Target, a phage tail assembly protein from Xanthomonadaceae: MNRLTVEGTLKHGLTLEGQAQKDFVLREALAEDLFAAEGDASPDRPMTFRSALLARQLVSLGTYTGPFTLAMIGKLRAADITVLMNKQRELDALGEDEQPGSETA

Starting binder, an antibody Fv: VH: QVQLVQSGAEVKKPGSSVKVSCKASGGSIKKYAYHWVRQAPGQGLEWMGGILKFFDVTDYNQRFKGRVTITADESTSTAYMELSSLRSEDTAVYYCARTPTPLNGGSGFGYWGQGTLVTVSS VL: DIVMTQTPLSLSVTPGQPASISCRSSQSLLYNDRETLLHWYLQKPGQSPQLLIYFASKRFSGVPDRFSGSGSGTDFTLKISRVEAEDVGVYYCMQSVQLPFTFGQGTKLEIK

Co-folded model of the target and the binder:
Amino acid sequence: MNRLTVEGTLKHGLTLEGQAQKDFVLREALAEDLFAAEGDASPDRPMTFRSALLARQLVSLGTYTGPFTLAMIGKLRAADITVLMNKQRELDALGEDEQPGSETA
Amino acid sequence: QVQLVQSGAEVKKPGSSVKVSCKASGGSIKKYAYHWVRQAPGQGLEWMGGILKFFDVTDYNQRFKGRVTITADESTSTAYMELSSLRSEDTAVYYCARTPTPLNGGSGFGYWGQGTLVTVSS
Amino acid sequence: DIVMTQTPLSLSVTPGQPASISCRSSQSLLYNDRETLLHWYLQKPGQSPQLLIYFASKRFSGVPDRFSGSGSGTDFTLKISRVEAEDVGVYYCMQSVQLPFTFGQGTKLEIK
């Protein structure tokens, strides 16, 4: 099954072999990703929790195709985290299709 | 062909620390992920942590709760694992391992060191 | 943590006969609809583990073609088409889809 994804570009990225890696693909979270992220970080620390969830939602960053970890997210600059979290919110909004009655699954 | 050569066996007292080295031949250590796996006598394999030098990221198995420190020295092509506050249950063979391809953290462990026996006894 | 369960835990095989080892994971090992991050290792007596199969089905360099891996999702199989004396040892599956990386408990293969 193809999962919903969004694409974006980080402001700074990470440098691999002299090349900045900025382009990313982020996929929608499944419930299992939320459960797993709770194992990585307390939901009572929302920045850390959302970062743990981001690590599970990242499909690629430049040429690197995963796996991603919370420690890897922690190496990004703060401006890049903001970009990723905005895209994460965009995915959350898309997953909350609000059409009454027609979206009961 | 990469070869991983580890430091020799060690006997340690409880409460002390051990630092095991893993020297890699051939190729840049910066392009690969290096992992540490231990095996207690008669037991299975347990992942301890790894270093992905291409992102300069180190990840740990949380059951060791900060007792493990993994580093790498590019100039000597050597990875290190230090385990502190040793207990008798830390008696095991410690292996270093490297991913088979560069810039991939998920491809398994293609090359293994010979193992280093660490014995913790009073 | 993803639990990896191997069956059987011990296997005794007549030389030249096939062998099959199962590995089951508590969660899907398919990473982002791309690769299945499941790997098989052999630890021969007194030796370090050696990689046999990565990404569920790809043979590592130098591994004889009598070894094959299959499966998807949560159920995986390592097959040896004709067991040889040199295949004796303990076989482990491992997942690398999420931290901590976890191994199965091992399957000891012996010659009858």
């Amino acid at each position: 099954m193809n999962r919903l994804t969004v694409e974006g570009t980080l402001k700074h990225g990470l440098t691999l072999e002299g090349q900045a890696q900025k382009d990313f693909v982020l996929r929608e979270a499944l419930a299992e990703d939320l459960f797993a992220a709770e194992g990585d970080a307390s939901p009572d620390r929302p920045m850390t929790f959302r970062s743990a969830l981001l690590a599970r939602q990242l499909v690629s960053l430049g040429t690197y195709t995963g796996p991603f970890t919370l420690a890897m997210i922690g190496k990004l600059r703060a401006a890049d985290i903001t970009v990723l979290m905005n895209k994460q919110r965009e995915l959350d909004a898309l997953g909350e299709d609000e059409q009454p009655g027609s979206e009961t699954a | 062909q990469v070869q991983l050569v580890q430091s020799g066996a060690e006997v340690k007292k409880p409460g002390s620390s051990v630092k095991v080295s893993c020297k890699a031949s051939g190729g840049s250590i910066k392009k690969y992920a290096y992992h540490w796996v231990r095996q207690a006598p008669g037991q299975g394999l347990e992942w301890m942590g790894g270093i992905l030098k291409f992102f300069d990221v180190t990840d740990y198995n949380q059951r060791f709760k900060g007792r493990v420190t993994i580093t790498a020295d590019e100039s000597t092509s050597t990875a290190y694992m230090e385990l502190s506050s040793l207990r008798s249950e830390d008696t095991a063979v410690y292996y270093c391992a490297r991913t088979p391809t560069p810039l991939n953290g998920g491809s398994g462990f293609g090359y293994w060191g010979q193992g280093t026996l660490v014995t913790v006894s009073s | 943590d993803i639990v990896m369960t191997q069956t059987p835990l011990s296997l005794s095989v007549t030389p030249g006969q096939p062998a099959s080892i199962s590995c089951r994971s508590s969660q899907s090992l398919l990473y982002n609809d791309r690769e299945t991050l499941l790997h098989w290792y052999l630890q021969k007596p007194g030796q370090s583990p050696q990689l046999l199969i990565y990404f569920a089905s790809k043979r590592f360099s130098g591994v004889p073609d009598r070894f094959s891996g299959s499966g998807s999702g949560t159920d995986f199989t390592l097959k040896i088409s004709r067991v040889e004396a040199e295949d004796v040892g303990v076989y482990y599956c491992m997942q690398s889809v999420q931290l901590p990386f976890t191994f199965g408990q091992g399957t000891k293969l012996e010659i009858k």

Binder residues are marked HC (heavy chain) or LC (light chain) and numbered sequentially along each chain, and unmarked residues belong to the target. All structures and outcomes are computed from modelled complexes rather than measured.

The site comprises a loop from Thr63 to Thr69 and the strands and helices beside it. In the starting design, HC Phe54 and HC Phe55 cover a hydrophobic patch formed by Leu14, Leu16, Tyr64 and Met72, while LC Tyr31 lies against Gly66 and Pro67. Salt bridges join HC Lys31 to Glu17 and LC Asp33 to Arg3.

## Trial 1: HC Gly105

If we introduce HC Gly105 to Met, we see far looser predicted binding, and the starting design is retained. This CDR-H3 glycine only grazes Tyr64, Gly66 and Pro67. The variant cannot be placed reliably on the target, so no new contacts are available to explain the loss.

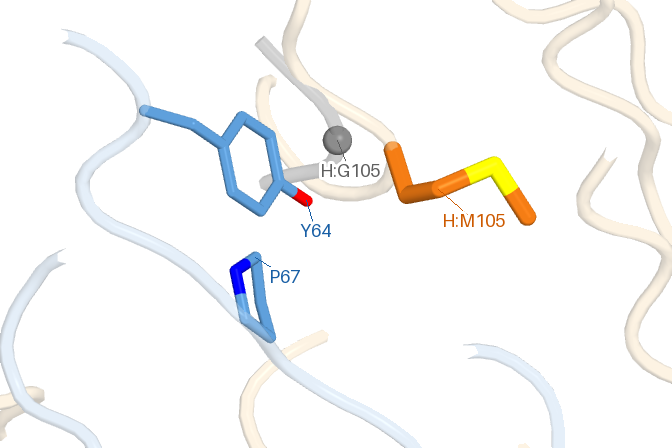
HC Gly105 to Met is overlaid on the earlier pose, with the old residue gray, the new one orange and target Tyr64 and Pro67 blue. In every panel, a dashed line is a polar contact in that particular model; a bond that most other predictions lack is treated as absent in the text.

## Trial 2: HC Leu52 and LC Asn32

Carrying HC Leu52 to Val and LC Asn32 to Gln, the binder is predicted to be stronger than the starting design, and both substitutions are kept. HC Val52 settles against Met72, which the leucine hardly reached. LC Gln32 preserves hydrogen bonds to Arg27 and the Leu58 backbone and adds one to the Arg56 backbone, plausibly through its longer reach. LC Arg34 also gains a bond to the Thr65 backbone. Neither substitution can be credited alone.

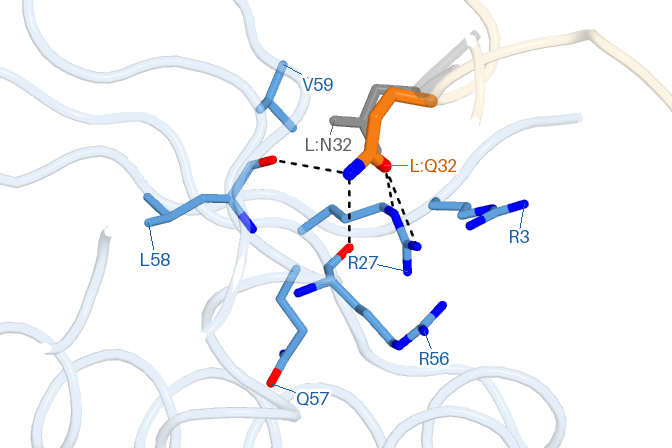
LC Asn32 to Gln is shown with target Arg27, Arg56, Leu58 and Val59.

## Trial 3: HC Thr58

With HC Thr58 to Ala, the modelled hold on the target tightens, and the substitution is carried forward. Neither residue makes a lasting target contact, so the effect appears indirect. HC Val52 gains packing against Tyr64, and HC Asp59 against Thr69, suggesting that CDR-H2 seats itself better.

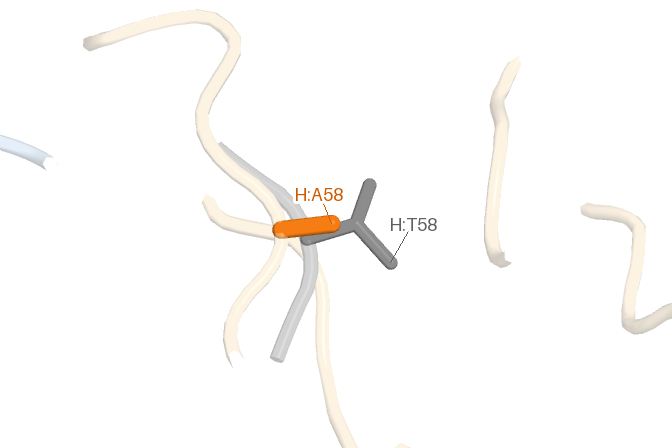
HC Thr58 to Ala is shown with no target residue near enough to draw.

## Trial 4: HC Val57

Introducing HC Val57 to Trp gives far looser predicted binding than the best design so far. Valine rests against Ala71, Met72 and Lys75, whereas tryptophan loses Lys75. HC Asp59 also parts from Thr69, and the HC Leu103 backbone loses a hydrogen bond to Thr65. The bulky indole probably fits poorly against this helix and displaces its neighbours.

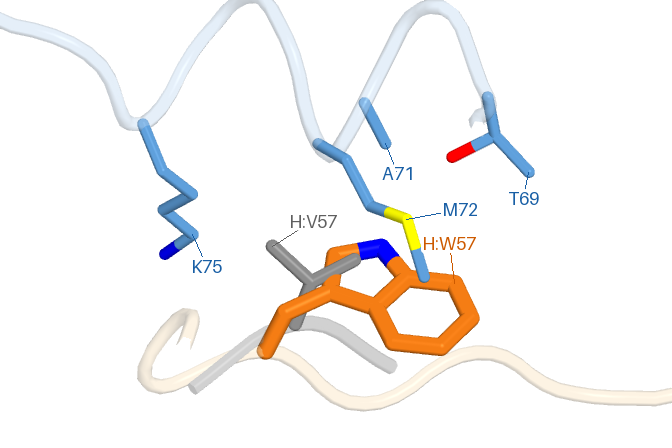
HC Val57 to Trp is shown with target Thr69, Ala71, Met72 and Lys75.

## Trial 5: HC Leu103

Carrying HC Leu103 to Tyr, the binder is expected to be about as strong as the best design so far, which stays in place. Leucine contacts Leu16, Thr63 and Tyr64 while its backbone hydrogen-bonds to Thr65. Tyrosine keeps Leu16 but otherwise turns to Glu17, packing and hydrogen-bonding there, and the HC Lys31 salt bridge disappears. Gains elsewhere, including a bond from LC Gln98 to Arg56, may balance these losses.

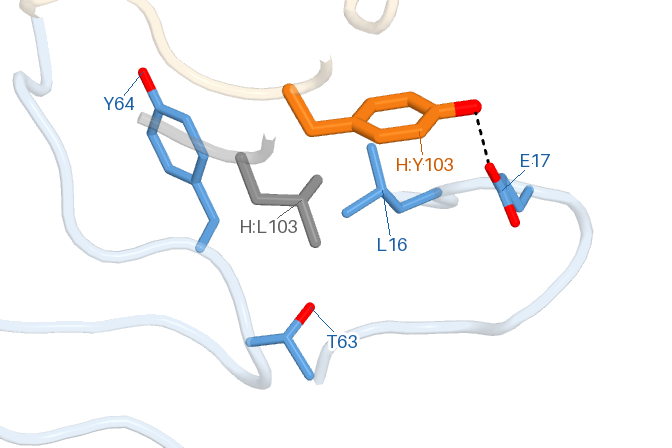
HC Leu103 to Tyr is shown with target Leu16, Glu17, Thr63 and Tyr64.

## Trial 6: HC Phe55 and HC Leu103

With HC Phe55 to Thr and HC Leu103 to Asp, the predicted hold loosens, and neither is kept. The phenylalanine nestles among Leu14, Leu61, Tyr64, Phe68 and Met72, but threonine merely brushes Leu16 and Lys75. Aspartate gives up the leucine's packing and its bonds to Thr65. Small polar side chains probably cover this hydrophobic surface poorly, although the two effects cannot be separated.

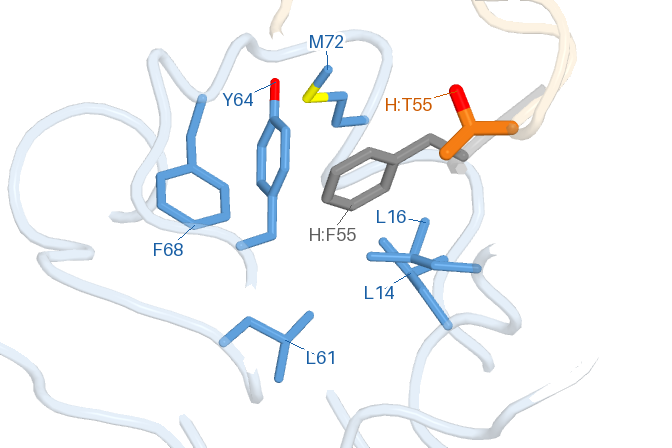
HC Phe55 to Thr is shown with target Leu14, Leu16, Leu61, Tyr64, Phe68 and Met72.

## Trial 7: HC Gly105

If we introduce HC Gly105 to Tyr, predicted binding stays roughly steady, and glycine is retained. In the best design so far, its backbone hydrogen-bonds to Tyr64 and Gly66. Tyrosine exchanges these bonds for packing against Thr69 and Met72, apparently an even trade. Bulk alone therefore seems unlikely to explain the methionine result, which arose in a different background.

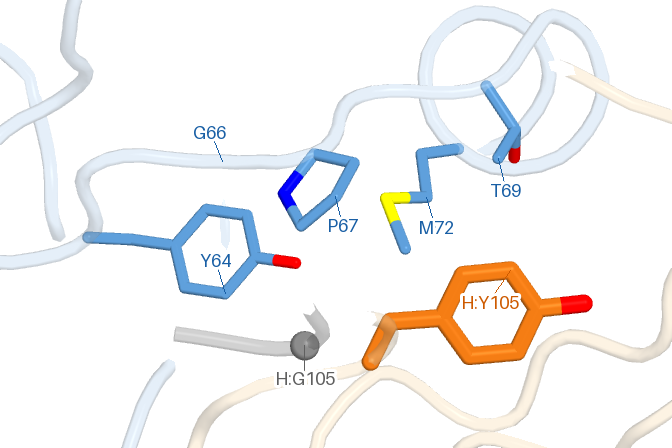
HC Gly105 to Tyr is shown with target Tyr64, Gly66, Pro67, Thr69 and Met72.

## Trial 8: LC Tyr31

Carrying LC Tyr31 to Thr, the binder is predicted to be far weaker than the best design so far. The tyrosine lies over Gly66 and Pro67, a surface well suited to a flat aromatic ring, whereas threonine finds no stable contact. LC Gln32 also loses its bonds to the Arg56 and Leu58 backbones, so the ring may help to position CDR-L1.

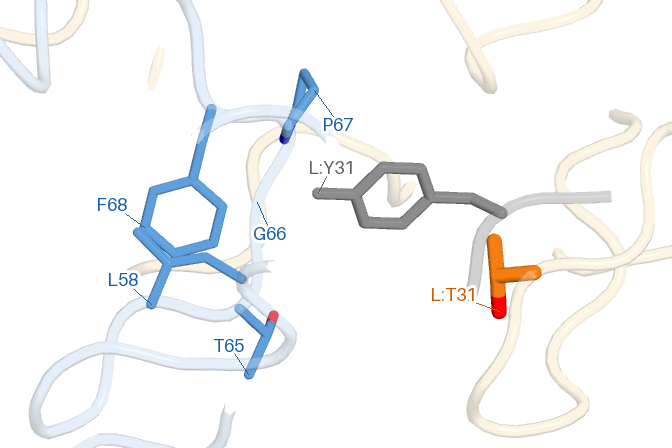
LC Tyr31 to Thr is shown with target Leu58 and Thr65 through Phe68.

## Trial 9: HC Val52 and LC Tyr31

With HC Val52 to Ile and LC Tyr31 to Val, the computed hold loosens sharply, and both are discarded. Beforehand, HC Val52 contacts Tyr64 and Met72, and LC Tyr31 covers Gly66 and Pro67. The variant has no dependable binding orientation to inspect. Loss of the ring is a plausible cause given trial 8, but the isoleucine may contribute.

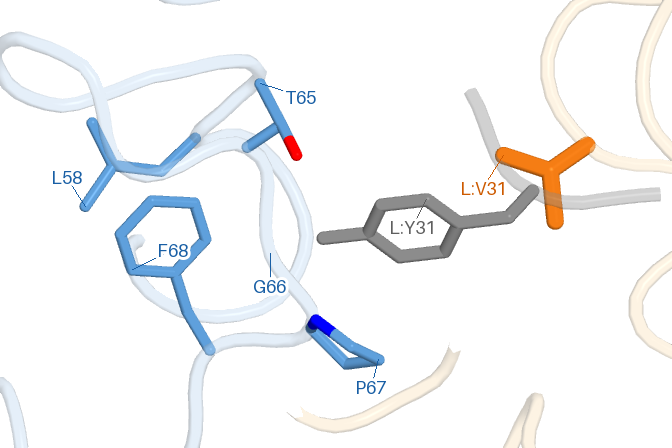
LC Tyr31 to Val is overlaid on the earlier pose beside target Leu58 and Thr65 through Phe68.

## Trial 10: LC Arg34

Introducing LC Arg34 to Gln leaves predicted binding about level, so arginine stays. Its hydrogen bonds to the Val59 and Thr65 backbones give way to glutamine packing against Val59, while LC Tyr31 gains a bond to the Phe68 backbone. The arginine's charge and bonds thus appear replaceable.

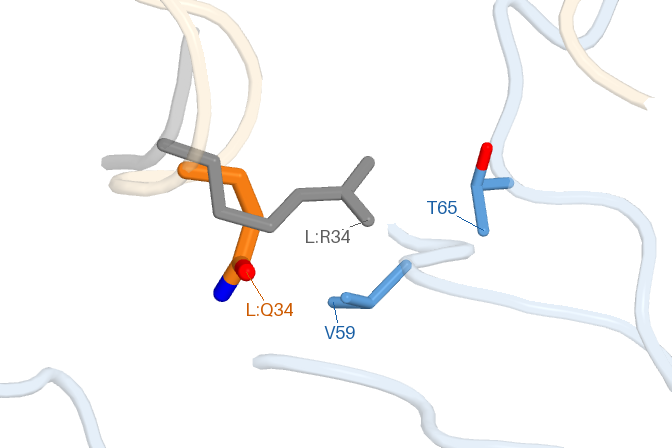
LC Arg34 to Gln is shown with target Val59 and Thr65.

## Trial 11: HC Phe54 and HC Asn104

Carrying HC Phe54 to Tyr and HC Asn104 to Leu, the binder is expected to be much weaker than the best design so far. Tyrosine keeps contact with Leu16, Gln21 and Tyr64 and bonds to the Leu61 backbone, but loses Leu14. The leucine side chain cannot reproduce the asparagine's hydrogen bond to Thr65. Backbone bonds from HC Leu103 to Thr65 and HC Gly105 to Gly66 also break. Disruption of CDR-H3 may explain the result, though neither substitution is tested alone.

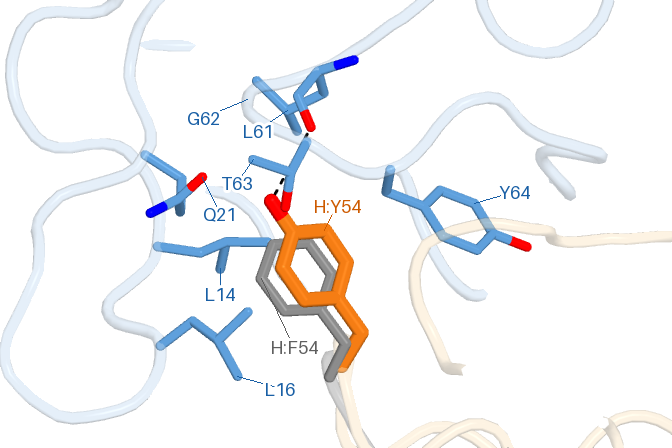
HC Phe54 to Tyr is shown with target Leu14, Leu16, Gln21, Leu61 and Tyr64.

## Trial 12: HC Gly105 and LC Asp33

With HC Gly105 to Leu and LC Asp33 to Gly, the modelled hold is essentially unchanged, and neither is adopted. HC Leu105 preserves the backbone bonds to Tyr64 and Gly66 and reaches Met72, while LC Gly33 forfeits the salt bridge to Arg3. These effects may cancel, or both may be small.

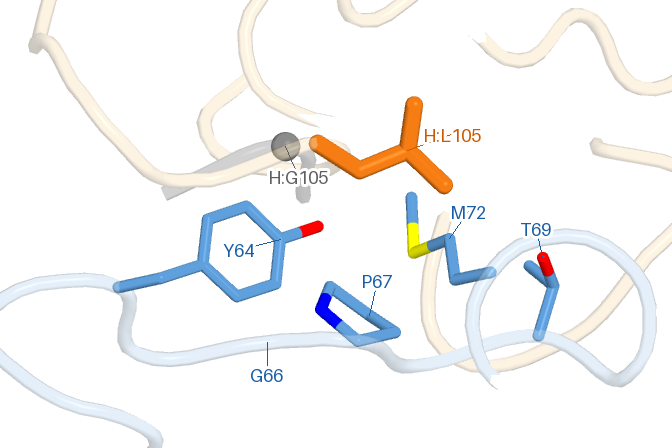
HC Gly105 to Leu is shown with target Tyr64, Gly66, Pro67, Thr69 and Met72.

## Trial 13: HC Lys31

If we introduce HC Lys31 to Leu, we see looser predicted binding than in the best design so far. This CDR-H1 lysine pairs with the negative charge of Glu17, whereas leucine leans on Leu16. The hydrophobic contact apparently does not repay the loss of the salt bridge.

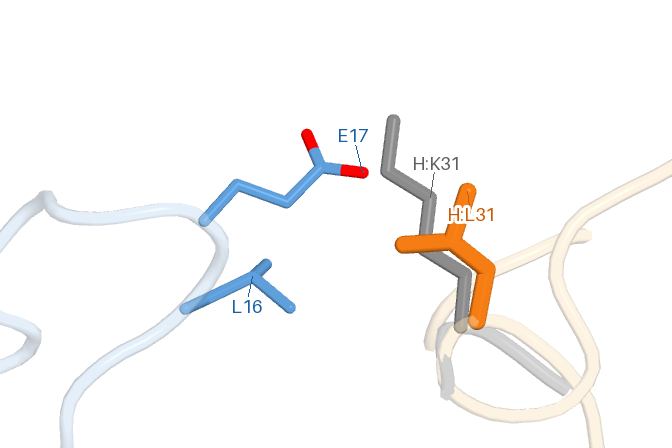
HC Lys31 to Leu is shown with target Leu16 and Glu17.

## Trial 14: LC Tyr31

Carrying LC Tyr31 to Leu, the binder is predicted to be weaker than the best design so far. Leucine only skims Thr65, Gly66 and Pro67, without the ring's close packing. HC Val52 also loses Tyr64, and HC Phe54 loses Leu14 and Gln21. The penalty is milder than with threonine, suggesting that a larger aliphatic group partly replaces the ring.

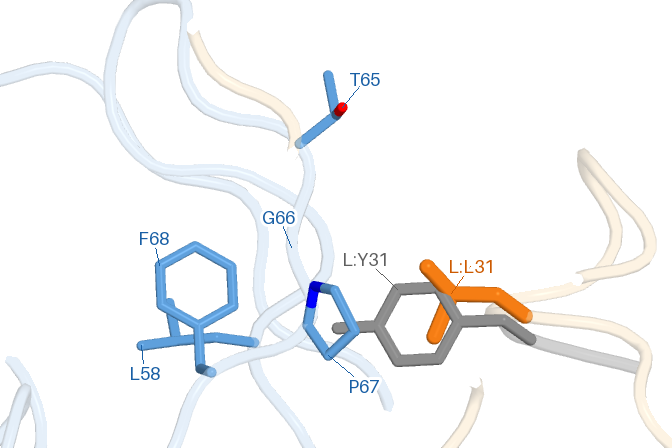
LC Tyr31 to Leu is shown with target Leu58 and Thr65 through Phe68.

## Trial 15: HC Val57

With HC Val57 to Ala, the predicted hold tightens, and the substitution is kept. Alanine still meets Ala71 and Met72 but no longer reaches Lys75. Elsewhere, HC Lys31 gains packing against Leu16 and LC Gln32 loses Val59. These contacts do not clearly explain the gain, but together with the tryptophan result it suggests that a small residue sits more comfortably against the helix.

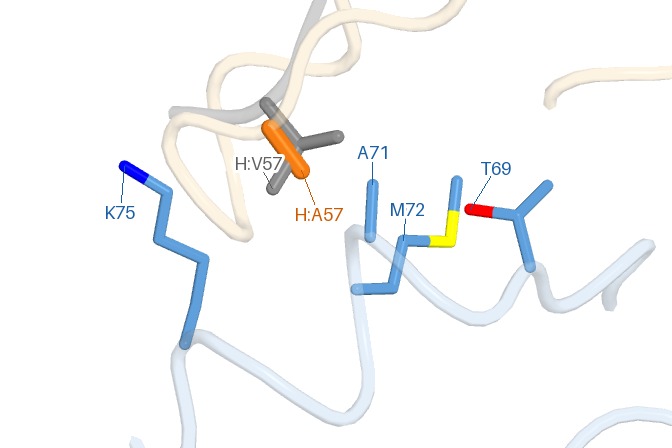
HC Val57 to Ala is shown with target Thr69, Ala71, Met72 and Lys75.

## Trial 16: HC Gly106

Introducing HC Gly106 to Val gives much looser computed binding than the best design so far. Valine presses against Gly66 and Pro67, which glycine scarcely meets. However, LC Tyr31 loses Pro67, and the hydrogen bonds from HC Asn104 to Thr65 and HC Gly105 to Tyr64 disappear. The branched side chain probably crowds the interface or restricts a backbone shape that glycine allows.

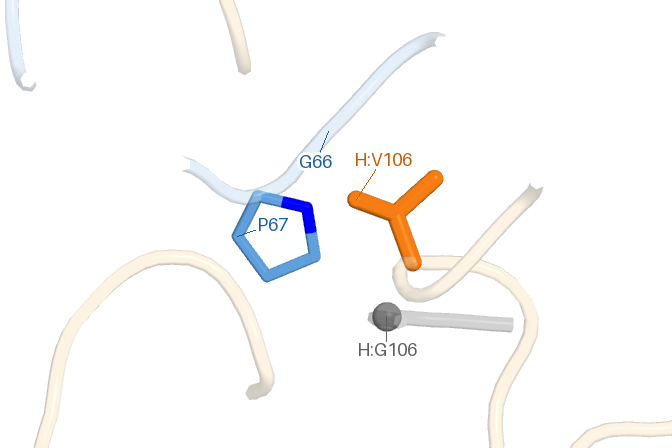
HC Gly106 to Val is shown with target Gly66 and Pro67.

## Trial 17: HC Leu103

Carrying HC Leu103 to Ser, the binder is expected to be weaker than the best design so far. Serine loses the leucine's packing against Leu16, Thr63 and Tyr64 and its backbone bonds to Thr65. New backbone bonds form at HC Pro102 and HC Asn104, but those of HC Gly105 break. Since tyrosine is tolerated, this position seems to need enough bulk to reach Leu16.

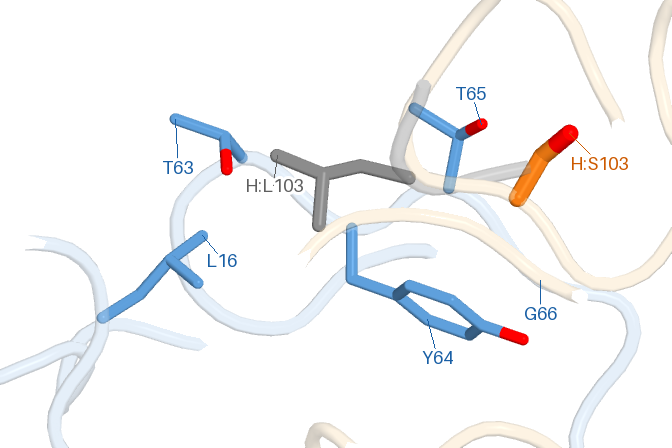
HC Leu103 to Ser is shown with target Leu16 and Thr63 through Gly66.

## The best design and the target's preferences

The best design overall comes from trial 15 and is predicted to bind far more strongly than the start. It combines HC Leu52 to Val, HC Val57 to Ala, HC Thr58 to Ala and LC Asn32 to Gln.

Final sequence: VH: QVQLVQSGAEVKKPGSSVKVSCKASGGSIKKYAYHWVRQAPGQGLEWMGGIVKFFDAADYNQRFKGRVTITADESTSTAYMELSSLRSEDTAVYYCARTPTPLNGGSGFGYWGQGTLVTVSS VL: DIVMTQTPLSLSVTPGQPASISCRSSQSLLYQDRETLLHWYLQKPGQSPQLLIYFASKRFSGVPDRFSGSGSGTDFTLKISRVEAEDVGVYYCMQSVQLPFTFGQGTKLEIK

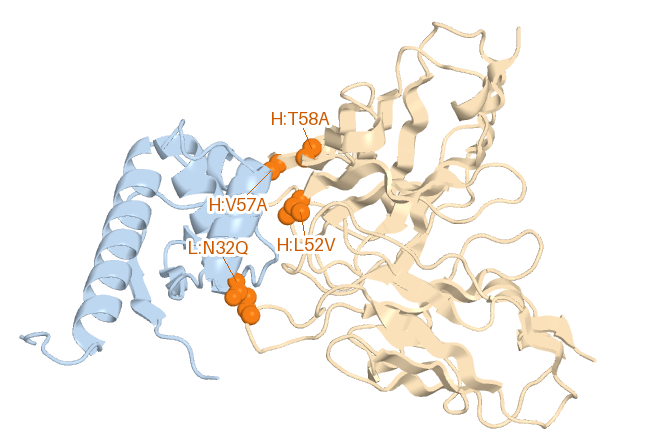
The final complex is shown with the target pale blue, the binder pale orange and the side chains that differ from the start as orange spheres.

The predictions favor large hydrophobic side chains over Leu14, Leu16, Tyr64 and Met72, supplied by HC Phe54, HC Phe55 and HC Leu103, with tyrosine tolerated at the last of these. Beside them, compact residues are preferred: alanine at HC 57 against the helix, alanine at HC 58 and possibly valine at HC 52.

Along the target loop, the models favor an aromatic ring at LC 31 over Gly66 and Pro67, glycine at HC 106, and a CDR-H3 that hydrogen-bonds to the stretch from Tyr64 to Gly66. Around this core they favor a positive charge at HC 31 facing Glu17. LC Gln32 supplies hydrogen bonds to Arg27 and nearby backbone, although its benefit is seen only together with HC Val52.

LC 34 appears more permissive, as does HC 105 in the later designs. The changes to avoid, on these predictions, are bulk at HC 57 or HC 106, small polar residues over the hydrophobic patch, and loss of the LC Tyr31 ring.